# Reshaping a minibinder against a coiled coil protein

The surface covered by this binder was a long stretch of neighboring helices, lined with methionines, leucines, alanines and aromatic rings and bordered by charged side chains. It belonged to a coiled coil domain-containing protein from Pseudomonadota. A 63-residue minibinder lay against it with two helices.

Target sequence: MTDKNAYIEKAKAKIDEWNAEIDKMKAQVDEADADAKIEAQKQLDEAREQRDEAEAKLKELREASDDAWDDMKAGFDKAWDSISGAFDNAMSRFK

Starting binder: SRDEALAVLLEMLSSRMRNLVEIFDIMVKEGPAGKEKREKKVEEFKERRKKLYKKFEEALKKQ

Co-folded model of the target and the binder:
Amino acid sequence: MTDKNAYIEKAKAKIDEWNAEIDKMKAQVDEADADAKIEAQKQLDEAREQRDEAEAKLKELREASDDAWDDMKAGFDKAWDSISGAFDNAMSRFK
Amino acid sequence: SRDEALAVLLEMLSSRMRNLVEIFDIMVKEGPAGKEKREKKVEEFKERRKKLYKKFEEALKKQ
Repeated sequence: MTDKNAYIEKAKAKIDEWNAEIDKMKAQVDEADADAKIEAQKQLDEAREQRDEAEAKLKELREASDDAWDDMKAGFDKAWDSISGAFDNAMSRFK
Repeated sequence: SRDEALAVLLEMLSSRMRNLVEIFDIMVKEGPAGKEKREKKVEEFKERRKKLYKKFEEALKKQ
């Protein structure tokens, strides 16, 4: 067991949170007017594809060399922090 | 309109996921050597987030 494996499990849990977000957004898309629904459904499908790809890349990371993992972990944390807040803010304002 | 804002919100969701996939890909392919590339991508993500959030606000305000 390594710090890498513990961190990968943390990242997996964050990706699983996306499943709940996707399900919530699907309900909103199903209620949308026809004009908006086509584009919204396309973006929802894209989100599912990106979720699947993220899981696949995370599995590749688990199997990759442990060289300089601490540096790669810091880069991941910065990337995650950069992408998280705006969506959460927008979601909270979307009623 | 609400429906326009929904489409932008979903664009923000898919963009967020795609950005993370891009970082993972650099980590897998380049490891520690990709540090500068990852940092540049993070700055690009920040700029995209600002543009998308502004687009969301504009859509939300429209009747």

All structures and binding outcomes here came from computation, and none was measured. Each variant was made from the running best and compared with it.

## L9T and L10F

Combining L9T and L10F in the binder's first helix was expected to give a weaker binder. Originally, binder L9 sat among the target's M25, F87, A90, M91 and F94, while L10 met target M25, A40, Q43 and L44. The variant could not be placed reliably, so its contacts were unknown. A small polar threonine may have suited this greasy patch poorly, or the phenylalanine may have crowded it.

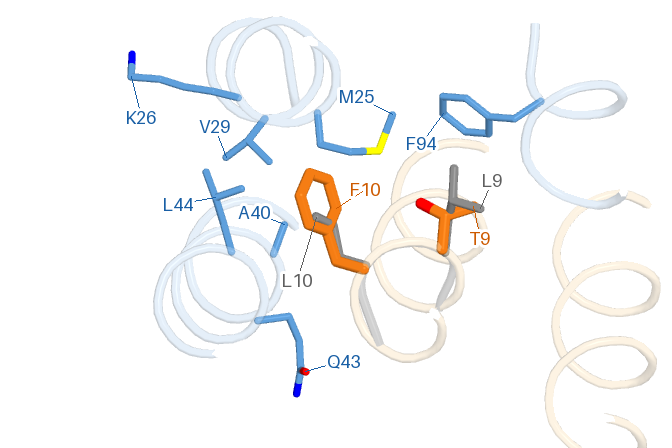
L9T and L10F laid onto the earlier design's pose, with old side chains in gray, new ones in orange and target residues, including M25, L44 and F94, in blue. The close-ups each come from a single predicted structure, whose polar contacts are dashed; the discussion ignores those that don't recur across predictions.

## M27F

With M27F, near the end of the first helix, predicted binding stayed about the same. The methionine had touched target L61, W69, M72 and F76. The ring kept the latter two and added target G75, apparently trading one nonpolar fit for a comparable one. The replacement was not kept.

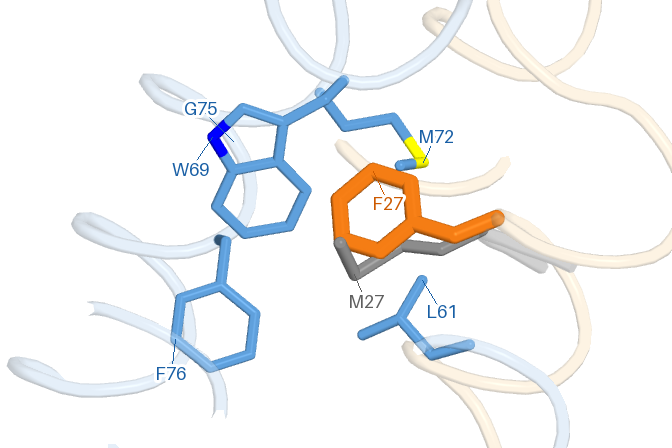
M27F beside target L61, W69, M72, G75 and F76.

## L9G and L13I

The variant carrying L9G and L13I was expected to be a weaker binder. No dependable placement emerged for it. Glycine removed the side chain that had reached target M25 and F87, and it generally destabilizes helices. Isoleucine changed the branching of a residue that had rested against target A47 and F87. Either could have been responsible.

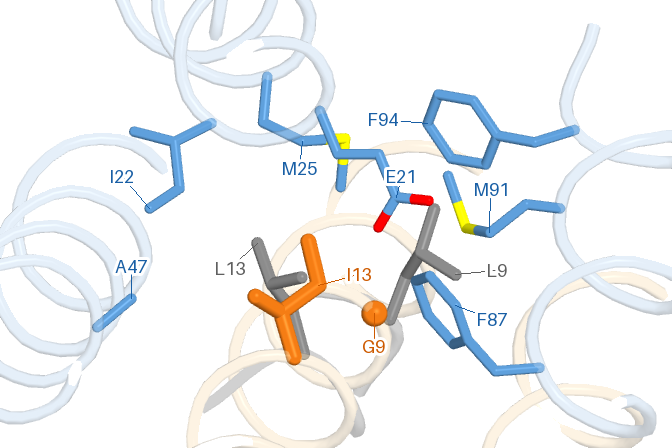
L9G and L13I near target M25, A47, F87 and F94.

## R49Y

R49Y, in the second helix, left the expected binding essentially unchanged. Arginine and tyrosine both leaned on target I83 and A86, suggesting that a ring could stand in for arginine's hydrocarbon stem and that the charge mattered little. The start remained the running best.

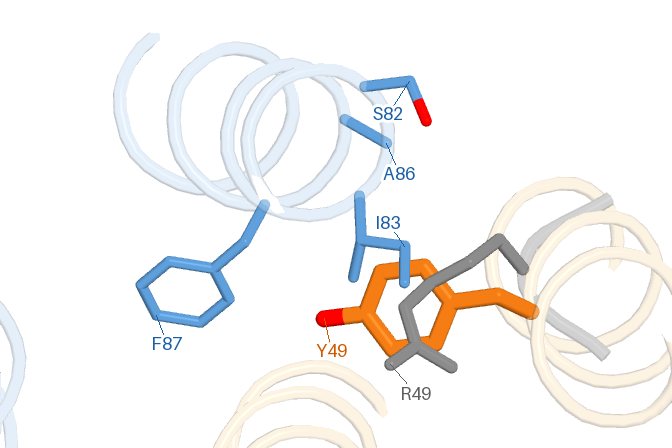
R49Y alongside target S82, I83, A86 and F87.

## D3Y and E57Y

Together, D3Y and E57Y were expected to make neither a stronger nor a weaker binder. Binder Y3 stayed against target A32 and A36 but lost the aspartate's hydrogen bond to the backbone of target D33, along with its charge repulsion from that residue. At binder position 57, a salt bridge with target R93 became a packing contact. Gains and losses may have cancelled, and neither replacement was retained.

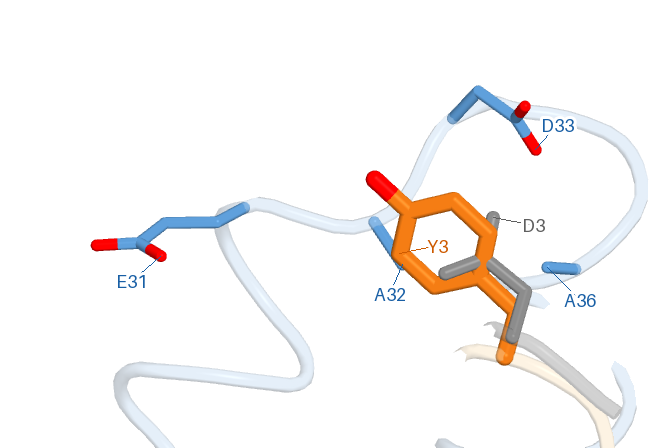
D3Y next to target A32, D33 and A36.

## I23Y

The replacement I23Y was expected to produce a far stronger binder. Isoleucine at this first-helix position had reached only target A79. Tyrosine kept that contact, extended to target F76 and I83, and hydrogen-bonded to the backbone of target G75. Its ring probably filled underused nonpolar space while its hydroxyl anchored the tip. This variant became the running best.

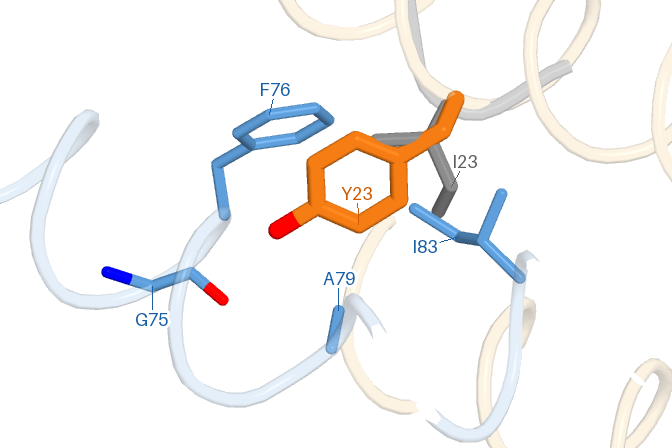
I23Y among target G75, F76, A79 and I83.

## M27Y

Adding M27Y gave what was expected to be a much weaker binder. In the running best, the methionine lay against target L61, W69 and M72. Tyrosine retained these, added target A68 and bonded to the backbone of target S65, so the local contacts did not explain the drop. Since phenylalanine had been tolerated in the starting design, the hydroxyl or the newly present binder Y23 may have made the difference.

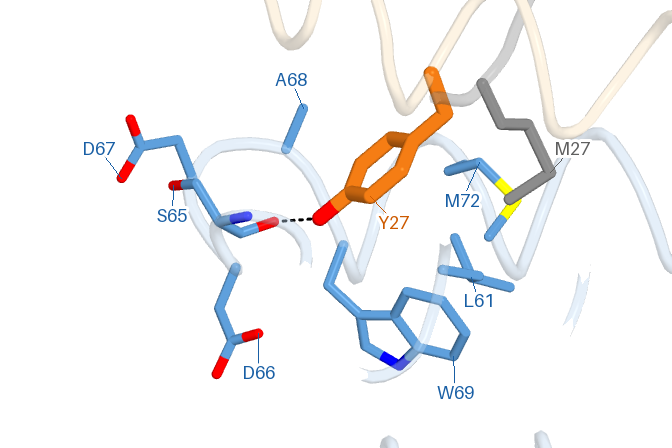
M27Y with target L61, S65, A68, W69 and M72.

## R2P and A5I

A weaker binder was predicted for R2P with A5I, at the beginning of the first helix. Binder R2 had rested on target F94 and hydrogen-bonded to its backbone, whereas proline only grazed it. Binder I5 met the same ring, as alanine had. A looser hold on this end of the target was a plausible cause, though the replacements were not tried separately.

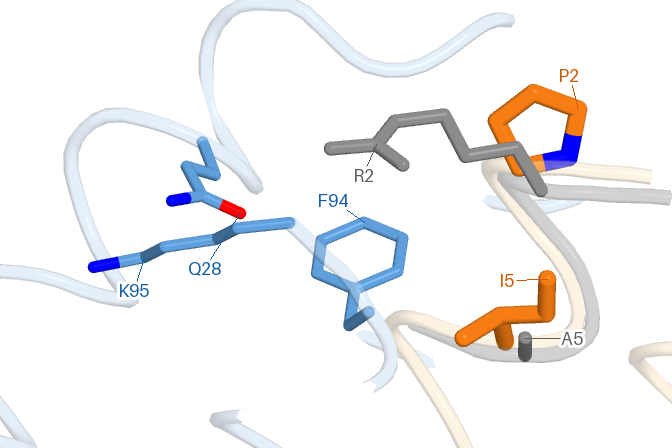
R2P and A5I near target Q28, F94 and K95.

## L9V and Y23L

Pairing L9V with Y23L was expected to yield a far weaker binder. Valine kept most of binder L9's partners but lost target A90. Leucine at binder position 23 still touched target F76 and A79, without reaching I83 or bonding to G75. Given the earlier effect of tyrosine alone, its removal probably mattered, and the shorter valine may have added to the cost.

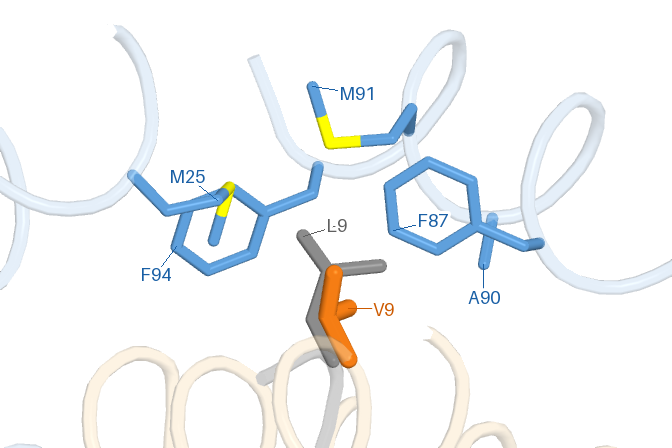
L9V amid target M25, F87, A90, M91 and F94.

## R16F

The R16F variant, altered midway along the first helix, was expected to be a weaker binder. Both side chains lay against target W18, S84 and F87, but only arginine formed a salt bridge with target D88 and a hydrogen bond to the backbone of target S84. The ring's added contact with target G85 apparently did not compensate.

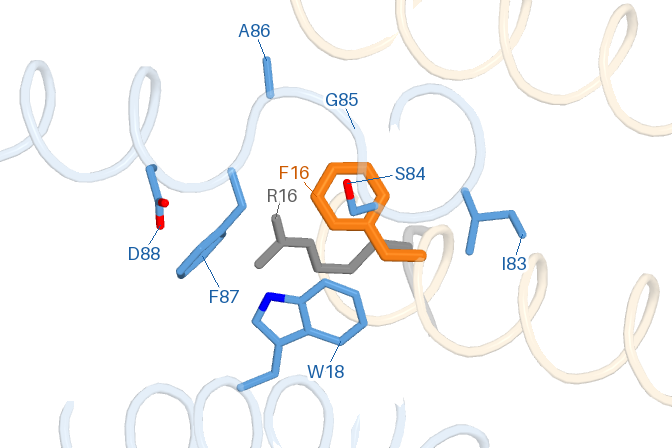
R16F beside target W18, S84, F87 and D88.

## R16V and L20F

For R16V with L20F, the expectation was a binder of similar strength. Valine also gave up the arginine's polar bonds, touching target W18, I83 and S84. Binder F20 kept target I15 and W18 and exchanged F76 and I83 for A11, A54, K57 and W80. The larger ring may have offset the loss of arginine, or valine may simply have fitted position 16 better than phenylalanine. Neither replacement was carried forward.

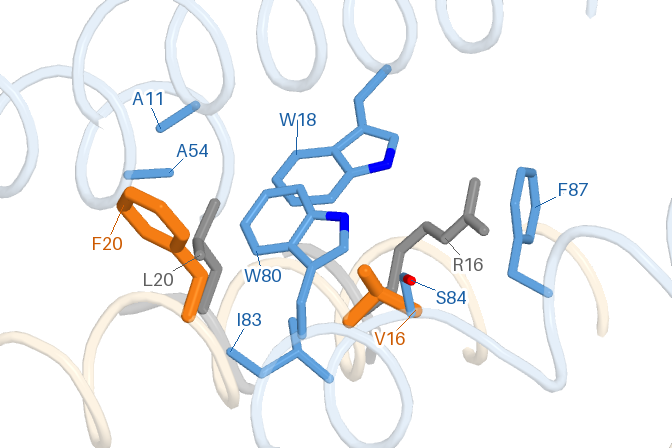
R16V and L20F with target A11, W18, A54, W80 and S84.

## D3M and E11H

D3M plus E11H was expected to make a weaker binder. Methionine stayed beside target A32 and A36 but lost the backbone hydrogen bond to target D33. Histidine touched target Q43, just as glutamate had. That same bond had vanished without a net penalty in the variant containing D3Y, so the contacts offered no clear explanation.

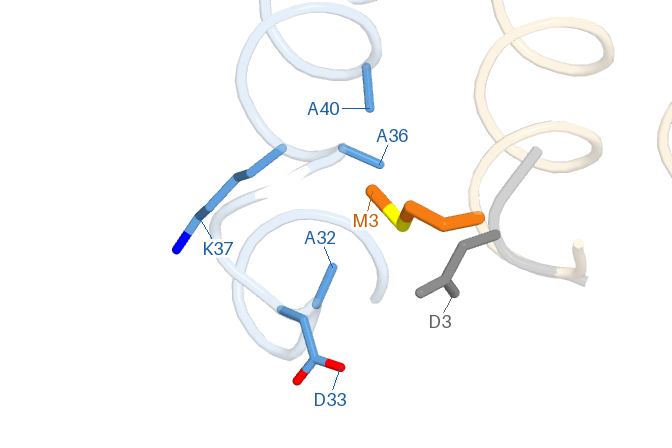
D3M near target A32, D33 and A36.

## L10Q and R38P

With L10Q and R38P, the design was expected to be a far weaker binder. Its position on the target was uncertain. Binder L10 had covered target M25 and A40, and binder R38 had touched target M72. Glutamine brought a polar amide to a nonpolar site, while proline could have distorted the second helix, and their effects could not be separated.

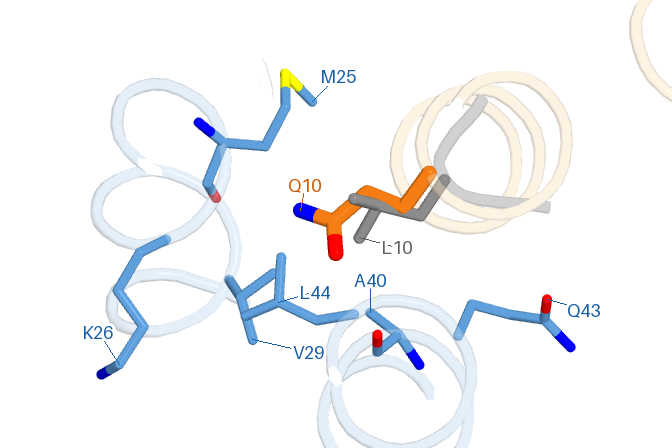
L10Q laid onto the earlier design's pose, near target M25, A40, Q43 and L44.

## N19Q

N19Q alone was expected to give a much weaker binder. In the running best, this first-helix asparagine touched target I83 and hydrogen-bonded to its backbone. Glutamine, one methylene longer, kept the contact without the bond. Nearby binder R16 also lost its bonds to target S84 and D88, suggesting that this polar cluster depended on precise side-chain length.

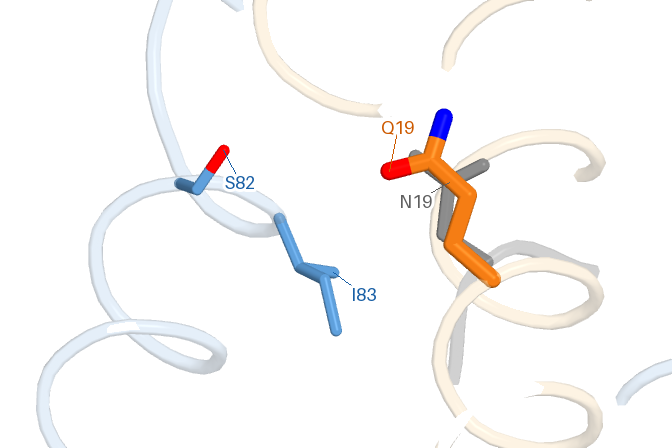
N19Q next to target S82 and I83.

## S14A and F24L

The combination of S14A and F24L was expected to be a stronger binder, and it became the running best. Alanine stayed against target E46 and A47 while giving up serine's hydrogen bond to target Q43. Leucine retained target K57, L58 and F76 but lost L61. Alanine's preference for helices may have helped, or the smaller leucine may have let its neighbors settle, since binder L20 gained target A54 and binder M27 gained target F76. Neither replacement could be credited alone.

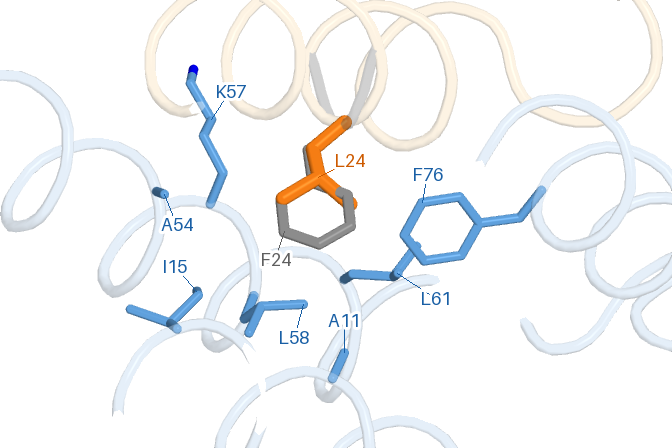
F24L among target K57, L58, L61 and F76.

## D3E and R38Y

A far weaker binder was expected from D3E with R38Y. Glutamate remained near the negative charge of target D33 but lost the bond to its backbone and the contact with target A32. Binder R38 had only brushed target M72, whereas Y38 reached target A79 and bonded to the backbone of target G75. Meanwhile, binder Y23 lost its own bond to that glycine, and binder N19 its bond to target I83. The two tyrosines may have competed for one site.

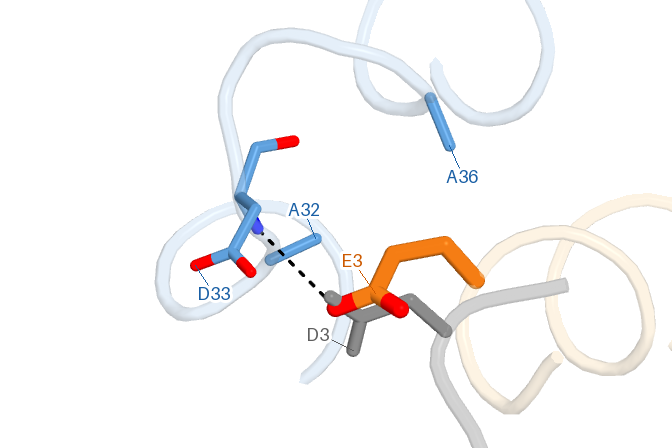
D3E beside target A32, D33 and A36.

## The final design: S14A, I23Y and F24L

The overall best carried S14A, I23Y and F24L. It was expected to be a far stronger binder than the start, and its interface was modelled with confidence.

Final binder: SRDEALAVLLEMLASRMRNLVEYLDIMVKEGPAGKEKREKKVEEFKERRKKLYKKFEEALKKQ

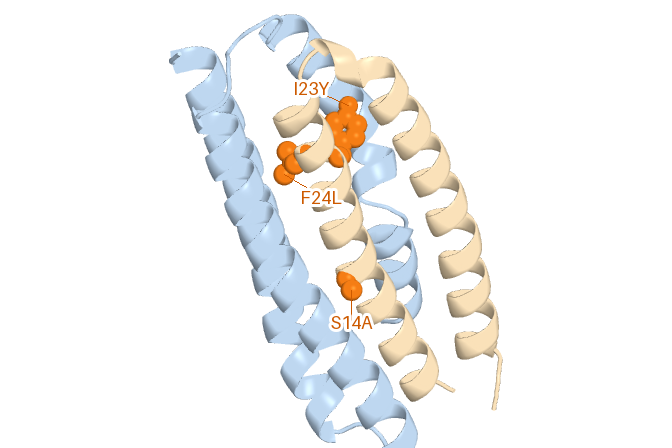
The whole final complex, with the target in pale blue, the binder in pale orange and the side chains that differ from the start as orange spheres.

## What this target wanted

The predictions most clearly favored tyrosine at binder position 23, covering target F76, A79 and I83 and bonding to the backbone of target G75. They also favored asparagine at binder position 19, within reach of the target's I83 backbone, and arginine over phenylalanine at 16, near target D88. Alanine at binder position 14 and leucine at 24 were preferred as a pair.

Leucines at binder positions 9 and 10 appeared to carry the nonpolar contact around target M25. Every variant altering them fared worse, though always with a second replacement present. Binder position 49 was more tolerant, accepting arginine or tyrosine.

The predictions argued against lengthening binder N19 to glutamine, putting tyrosine at 27 alongside Y23, and, less certainly, placing proline or a competing tyrosine at 38. Overall, they favored well-fitted hydrophobic side chains along the first helix, supported by precisely placed hydrogen bonds to the target's backbone.